Biochemist: The target is a bacterial DUF3795 domain-containing protein.

Target sequence: MKSKKNTACCGIYCPDCIHYKNKYSVYALLLKEHLIEINFDKYAKIKSPFGEQFQKYDEFEEVLNALAGTECNWACRVGGGCSGVPCKIMECCFSNEYEGCWDCPEVEGCDKFDFLAPRCGQMPKNNIRKIQKFGLQHWIEHRDNFYIWQK

Starting minibinder: QRYLRYLSAEELADAADDQKRAEVRRLQKEVIRRGVSGENVRIVERAFRLMDDERYDEAIAILRAA

Structure prediction before any mutation:
Amino acid sequence: MKSKKNTACCGIYCPDCIHYKNKYSVYALLLKEHLIEINFDKYAKIKSPFGEQFQKYDEFEEVLNALAGTECNWACRVGGGCSGVPCKIMECCFSNEYEGCWDCPEVEGCDKFDFLAPRCGQMPKNNIRKIQKFGLQHWIEHRDNFYIWQK
Amino acid sequence: QRYLRYLSAEELADAADDQKRAEVRRLQKEVIRRGVSGENVRIVERAFRLMDDERYDEAIAILRAA
């Protein structure tokens, strides 16, 4: 059972995360490198009655770069995480020798979770409450959908 | 290593495999940066299928041979 490894300090279950072990960063890099090879940016800059949507190419390229740069190869607990930025929640838990935020008496009012909203909504703290109730080994059997658009 | 202290033996073994997963991804991106030929795309896709089957050493081998 990989429940402990895959449960981040913040209560996110890594296999539920859209970024975890994603393939899209590799596919985005493939597309990006091909578009560079054929100079599609030069084609897109020329205003034309055909392909008017290409006038948005700069915004598209910004999104494509973000997708290509999004790597999450490891669970957060074992050194993974978004884009190489140290996670303040994980640092707090480790400096307090907590197993996770479910050990923190101040978790319900903690603002370190603010960056996870709105996409995750209340899910991280809901998961923490379930971890407190069922234990780290078994809580995943009782988890709800991860993102606010999932039902 | 403090982030490993709560893990079972199975979880520790999976964490050791994480390094191989990261190496596969690094190698895939190296192959892509050499060119987006049909052969290179197929090798990248085959590496993904091997990763899905947890055959990381085989995925590393085909990417290094590319």
């Amino acid at each position: 059972m990989k429940s402990k490894k895959n449960t981040a300090c913040c209560g996110i279950y890594c296999p539920d995360c859209i970024h975890y072990k994603n393939k899209y960063s590799v596919y985005a890099l493939l597309l990006k490198e091909h578009l560079i090879e054929i100079n599609f940016d030069k084609y897109a800059k020329i205003k034309s009655p055909f392909g008017e949507q290409f006038q948005k190419y700069d915004e598209f390229e910004e999104v494509l770069n973000a997708l290509a740069g999004t790597e999450c190869n490891w669970a957060c607990r074992v050194g993974g995480g978004c884009s190489g930025v140290p996670c303040k929640i994980m640092e707090c838990c480790f400096s307090n020798e907590y197993e996770g935020c479910w050990d923190c008496p101040e978790v319900e009012g903690c603002d370190k979770f603010d960056f996870l909203a709105p996409r995750c909504g209340q899910m991280p703290k809901n998961n923490i409450r379930k971890i407190q109730k069922f234990g780290l080994q078994h809580w995943i059997e009782h988890r709800d959908n991860f993102y606010i658009w999932q039902k | 290593q403090r982030y490993l202290r709560y893990l079972s033996a199975e979880e520790l073994a999976d964490a050791a495999d994480d390094q191989k997963r990261a190496e596969v991804r690094r190698l895939q991106k190296e192959v892509i940066r050499r060119g987006v030929s049909g052969e290179n795309v197929r090798i990248v896709e085959r590496a993904f299928r091997l990763m899905d089957d947890e055959r990381y050493d085989e995925a590393i081998a085909i990417l290094r041979a590319a």

Structural biologist: All structures and outcomes here are computed, with no affinity measurements behind them.

Biochemist: Trial 1 changes the binder's Ile32 to Trp, in helix 1, where isoleucine packs against the target's Leu29, Leu30 and Glu33. What happens?

Structural biologist: The modelled interface deteriorates sharply, and the binder cannot be placed with confidence. The indole is probably too bulky for this helical surface.

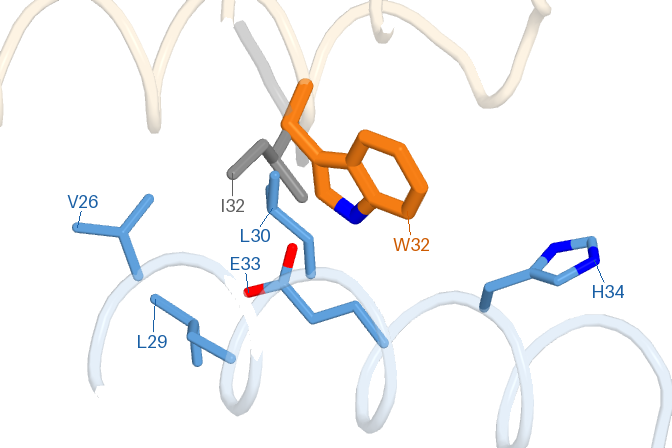
Ile32 to Trp, with the old side chain gray, the new one orange, and target residues including Leu29, Leu30 and Glu33 blue. The close-ups each come from a single predicted structure, whose polar contacts are dashed; some don't hold up in repeat predictions, and the text doesn't count them.

Biochemist: Trial 2 makes Glu45 to Asp and Phe48 to Tyr in helix 2. Glu45 hydrogen-bonds to the target's Tyr27, while Phe48 lies against its Lys23, Val26 and Tyr27.

Structural biologist: Predicted binding is about unchanged, so we keep the start. Asp45 hardly reaches the target, while Tyr48 preserves the ring packing and hydrogen-bonds to the target's Lys23 backbone.

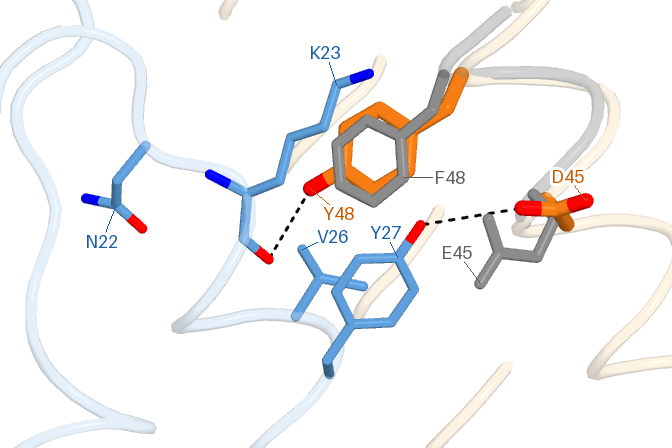
Glu45 to Asp and Phe48 to Tyr near target Lys23, Val26 and Tyr27.

Biochemist: Trial 3 combines Asp18 to Gly, Arg21 to Ile and Phe48 to Tyr. In helix 1, Asp18 contacts the target's Lys5 and Trp74, and Arg21 sits near its Lys5 and Lys21.

Structural biologist: This is a poorer predicted binder, with no reliable placement. Tyr48 is tolerated in trial 2, so suspicion falls on the other mutations. Glycine removes a salt bridge and may loosen the helix.

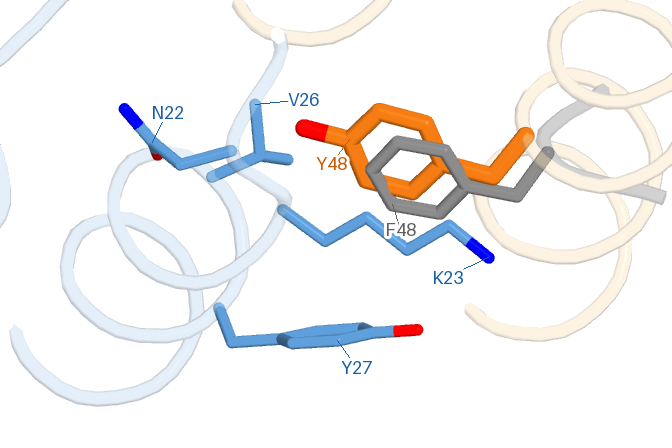
Phe48 to Tyr beside target Lys23, Val26 and Tyr27.

Biochemist: Trial 4 is Glu45 to Ser alone, at the partner of the target's Tyr27.

Structural biologist: It performs about equally in silico and is not kept. Serine makes no lasting contact, so that hydrogen bond seems dispensable.

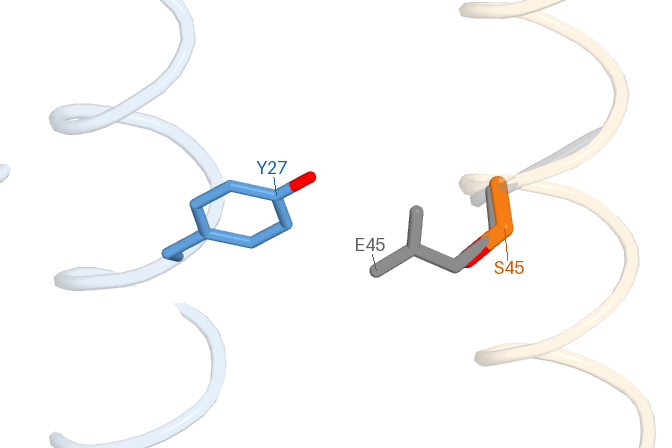
Glu45 to Ser near target Tyr27.

Biochemist: Trial 5 makes Arg21 to Trp and Val41 to Thr. Arg21 rests on the target's Lys21, and Val41, in helix 2, grazes its Leu30.

Structural biologist: The modelled interface improves greatly, making this the best design so far. Trp21 packs on the target's Lys21 and Asn73, and Asp18 gains hydrogen bonds to its Tyr20 and Ala75 backbone. Thr41 stays peripheral. Replacing a positive charge near lysines with a broad ring plausibly helps, though neither mutation is tested alone.

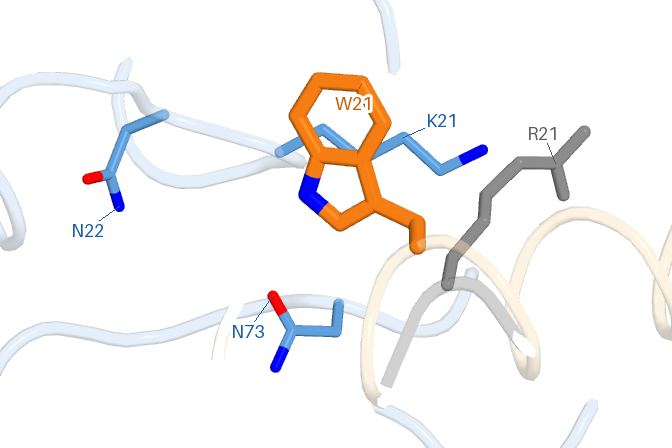
Arg21 to Trp beside target Lys21, Asn22 and Asn73.

Biochemist: Trial 6 makes Tyr3 to Trp, Glu10 to Tyr and Asp18 to Asn. Tyr3, in the opening loop, brushes the target's Arg77. Glu10 hydrogen-bonds to its Met1 backbone, and Asp18 now bridges to its Lys5 and Lys21.

Structural biologist: By the model, it is far less likely to bind. Trp3 finds no steady partner, and Tyr10 packs on the target's Met1 and Lys5. Asn18 still touches the target's Trp74 but loses both salt bridges, a likely contributor.

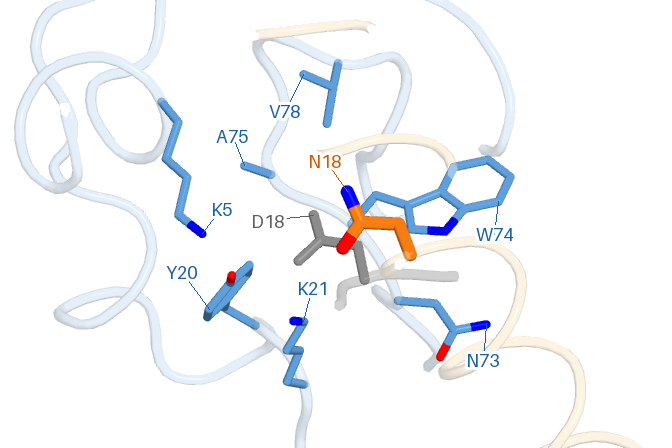
Asp18 to Asn among target Lys5, Tyr20, Lys21 and Trp74.

Biochemist: Trial 7 makes Arg5 to Asp, Trp21 to Leu and Glu45 to Gln. Arg5 has no stable contact, Trp21 covers the target's Lys21 and Asn73, and Glu45 bonds to its Tyr27.

Structural biologist: It underperforms the best design so far in silico. Asp5 remains unengaged, Gln45 only packs, and Leu21 keeps tryptophan's partners. Leucine's smaller surface may matter, as may Asp18 losing its bridge to the target's Lys21.

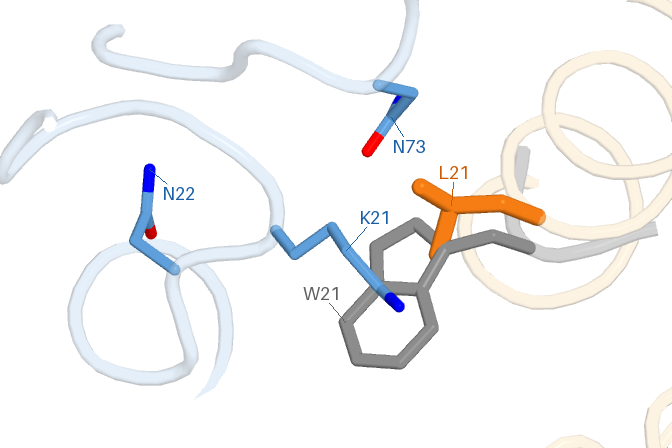
Trp21 to Leu beside target Lys21 and Asn73.

Biochemist: Trial 8 makes Glu10 to Ile, Asp14 to Gln and Phe48 to Ser. The two acids meet the target's Met1, Lys2 and Lys5, and Phe48 its Lys23, Val26 and Tyr27.

Structural biologist: The result is a much poorer predicted binder. Gln14 keeps its packing, but Ile10 scarcely touches and Ser48 disengages. Losing the ring and losing negative charge near lysines could both hurt.

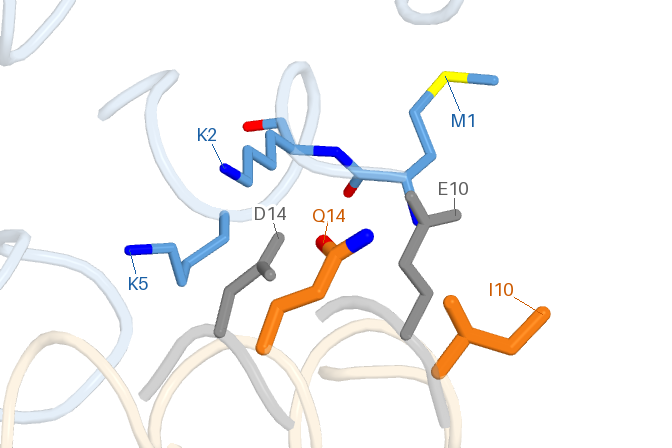
Glu10 to Ile and Asp14 to Gln near target Met1, Lys2 and Lys5.

Biochemist: Trial 9 is Asp18 to Lys alone. The aspartate engages the target's Lys5, Tyr20, Lys21, Trp74 and Ala75.

Structural biologist: The modelled interface deteriorates badly. Lys18 makes only glancing contacts, with the salt bridges and hydrogen bonds gone. This site, flanked by target lysines, appears to need an acid, which fits the glycine and asparagine trials too.

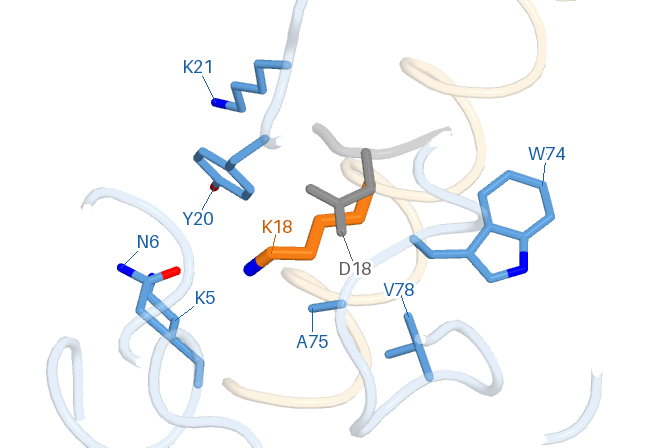
Asp18 to Lys among target Lys5, Tyr20, Lys21, Trp74 and Ala75.

Biochemist: Trial 10 is Val36 to Thr, in the loop after helix 1. Valine leans on the target's Glu33 and His34.

Structural biologist: It is more likely to bind, by the model, and becomes the best design so far. Thr36 keeps that packing, extends it to the target's Leu30 and Glu37, and hydrogen-bonds to its His34 and Glu37. Threonine resembles valine in shape but has a hydroxyl, which probably suits this polar edge.

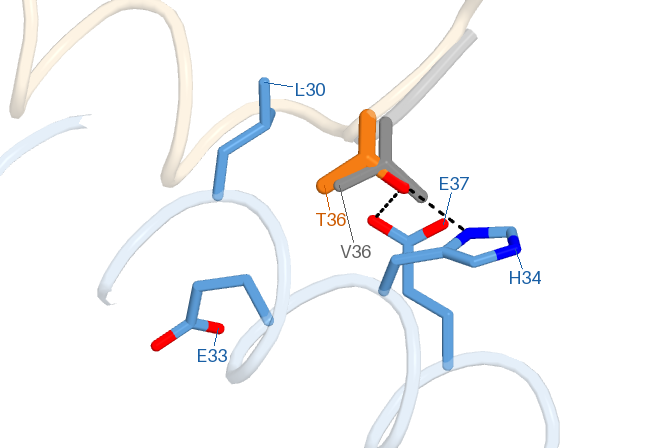
Val36 to Thr beside target Leu30, Glu33, His34 and Glu37.

Biochemist: Trial 11 makes Ile32 to Met and Gly35 to Gln. Ile32 sits on the target's Leu29, Leu30 and Glu33, and Gly35 skims its Glu37.

Structural biologist: It underperforms heavily in silico. Met32 holds only the leucines, Gln35 has no steady contact, and Thr36 loses the target's Glu33 and His34. Either mutation might displace the loop.

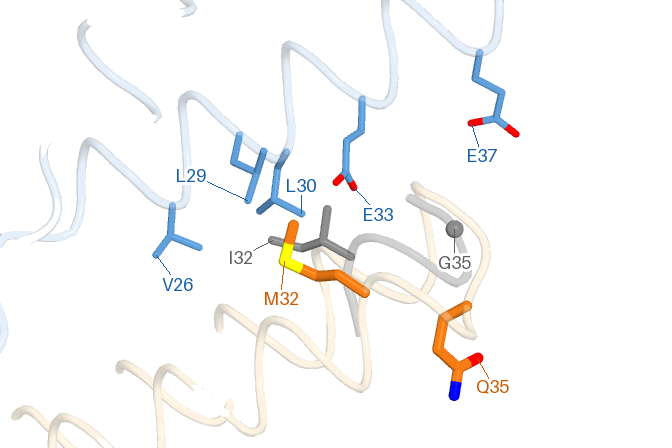
Ile32 to Met and Gly35 to Gln near target Leu29, Leu30, Glu33 and Glu37.

Biochemist: Trial 12 is Asp14 to Glu. Asp14 packs on the target's Met1, Lys2 and Lys5, with hydrogen bonds to the backbone there.

Structural biologist: The modelled interface is about as good, and we keep aspartate. Glu14 retains the packing and charge without those bonds, suggesting they matter little.

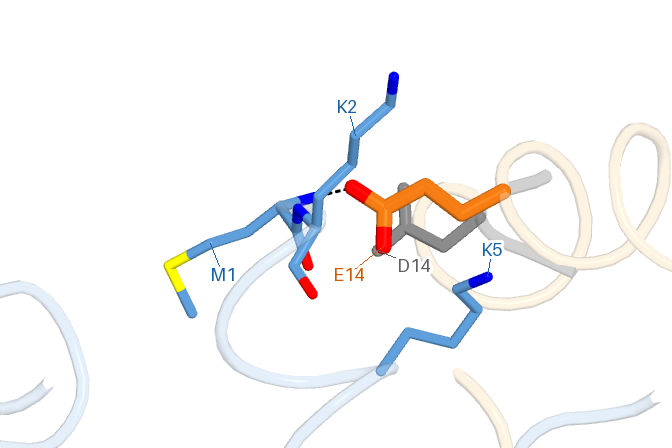
Asp14 to Glu near target Met1, Lys2 and Lys5.

Biochemist: Trial 13 makes Tyr6 to Val and Thr36 to Arg. Tyr6 touches the target's Phe94, and Thr36 bonds to its His34 and Glu37.

Structural biologist: The model rates it less likely to bind. Val6 loses contact, and Arg36 only brushes the target's Glu37 despite their opposite charges. A long side chain probably cannot reproduce threonine's close fit, though the two effects are not separated.

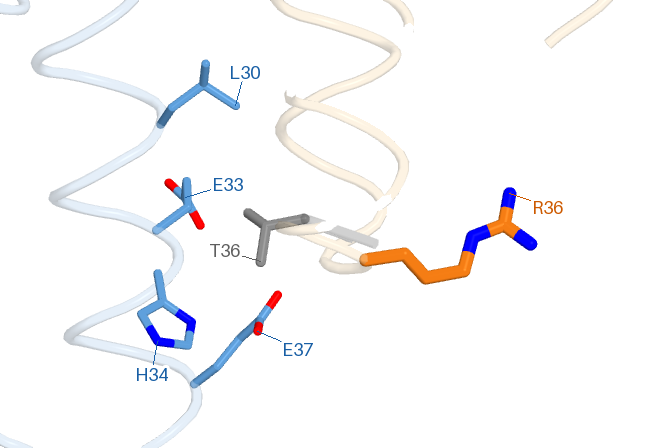
Thr36 to Arg near target Glu33, His34 and Glu37.

Biochemist: Trial 14 pairs Gln1 to Ser with Asp14 to Glu. Gln1 grazes the target's Trp74, Val78 and Gly79, and Asp14 meets its Met1, Lys2 and Lys5.

Structural biologist: It is a comparable predicted binder and is not kept. Ser1 remains marginal, and Glu14 still packs on both target lysines, so either acid seems to serve.

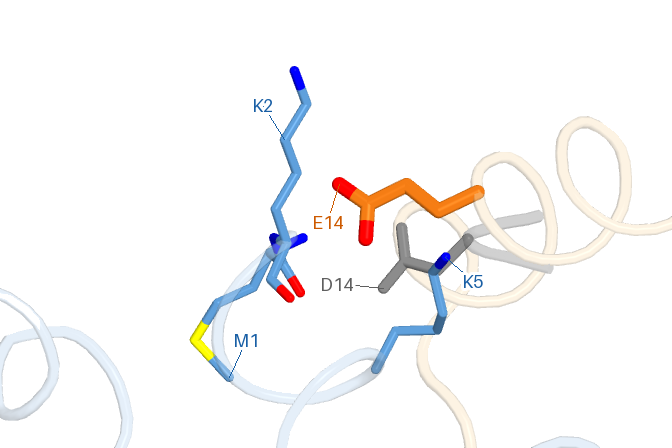
Asp14 to Glu beside target Met1, Lys2 and Lys5.

Biochemist: Trial 15 makes Gln1 to Pro and Tyr3 to Asn. Gln1 is barely engaged, and Tyr3 now rests on the target's Met90.

Structural biologist: In silico it roughly ties, leaving the best design so far in place. Pro1 packs on the target's Trp74 and Asn3 on its Met90. This end of the binder seems permissive.

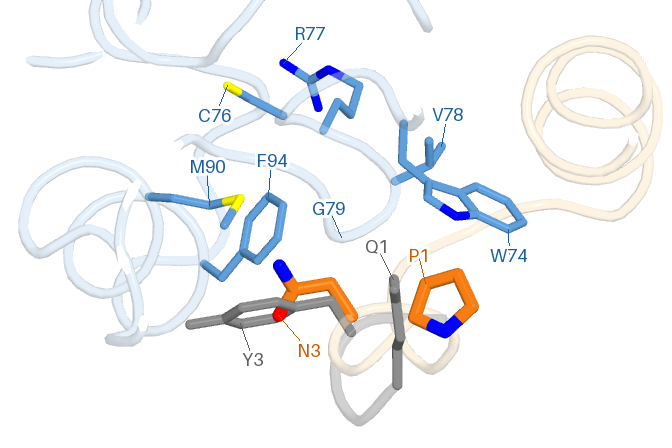
Gln1 to Pro and Tyr3 to Asn near target Trp74, Val78 and Met90.

Biochemist: Trial 16 makes Ala15 to Tyr, Ala22 to Pro and Phe48 to Lys. Ala15 touches the target's Val78, Ala22 its Asn73 and Trp74, and Phe48 its Lys23, Val26 and Tyr27.

Structural biologist: The modelled interface deteriorates greatly. Tyr15 and Pro22 keep their partners, but Lys48 retains only the target's Lys23, a like charge. Proline may also distort helix 1, and Asp18 loses the target's Tyr20 and Trp74. No single cause is isolated.

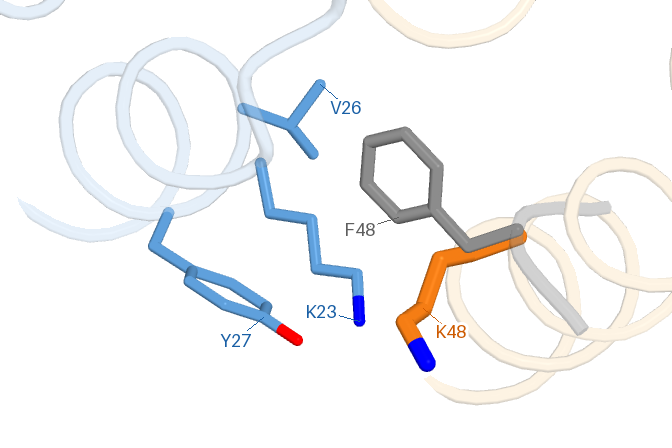
Phe48 to Lys near target Lys23, Val26 and Tyr27.

Biochemist: Trial 17 makes Tyr6 to Gly, Ala15 to Val and Arg25 to Thr. Tyr6 contacts the target's Phe94 and Ala15 its Val78, while Arg25 hydrogen-bonds to its Asn22, Ser25 and Asn73.

Structural biologist: It outperforms the best design so far in silico and is kept. Gly6 and Thr25 barely reach the target, but Val15 adds packing on its Lys5, and the binder's Leu7 settles against the target's Lys4 and Lys5. That packing may help, although the contacts do not clearly explain a gain that sacrifices Arg25's hydrogen bonds.

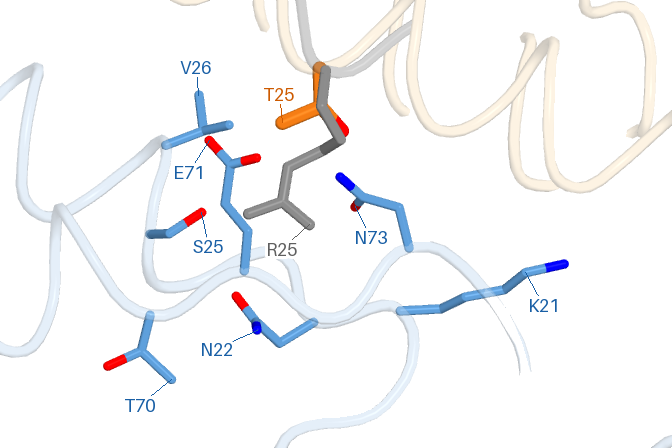
Arg25 to Thr near target Asn22, Ser25, Val26 and Asn73.

Biochemist: Which design is best overall?

Structural biologist: The one from trial 17, a far better predicted binder than the start, with a confidently modelled interface. It carries Tyr6 to Gly, Ala15 to Val, Arg21 to Trp, Arg25 to Thr, Val36 to Thr and Val41 to Thr.

Final sequence: QRYLRGLSAEELADVADDQKWAEVTRLQKEVIRRGTSGENTRIVERAFRLMDDERYDEAIAILRAA

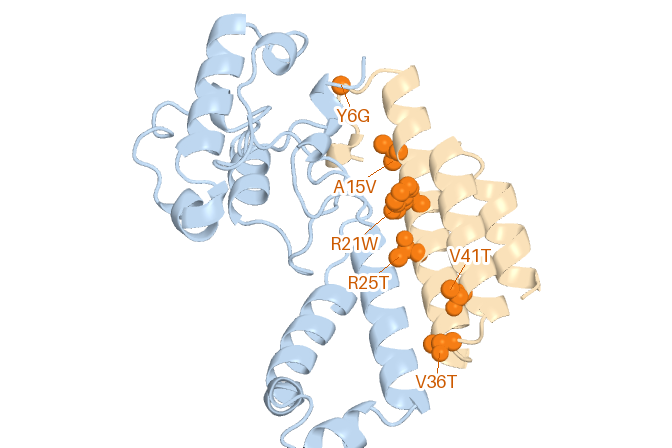
The final complex, with the target pale blue, the binder pale orange and side chains that differ from the start as orange spheres.

Biochemist: What does this target want from a binder?

Structural biologist: The predictions favor acids facing its lysines: Asp18 above all, between the target's Lys5 and Lys21, with either aspartate or glutamate at binder position 14. They favor Ile32 against the target's Leu29 and Leu30, and Thr36 bonding to its His34 and Glu37. With less certainty, since these mutations come in combinations, they favor Trp21 over the target's Lys21 and Asn73, and an aromatic ring at position 48 against its Val26 and Tyr27. Binder positions 1 and 45 look tolerant.

They disfavor positive charge at binder position 18 and bulk at 32, and probably also positive charge at 21 or 48, a long side chain at 36, and proline within helix 1.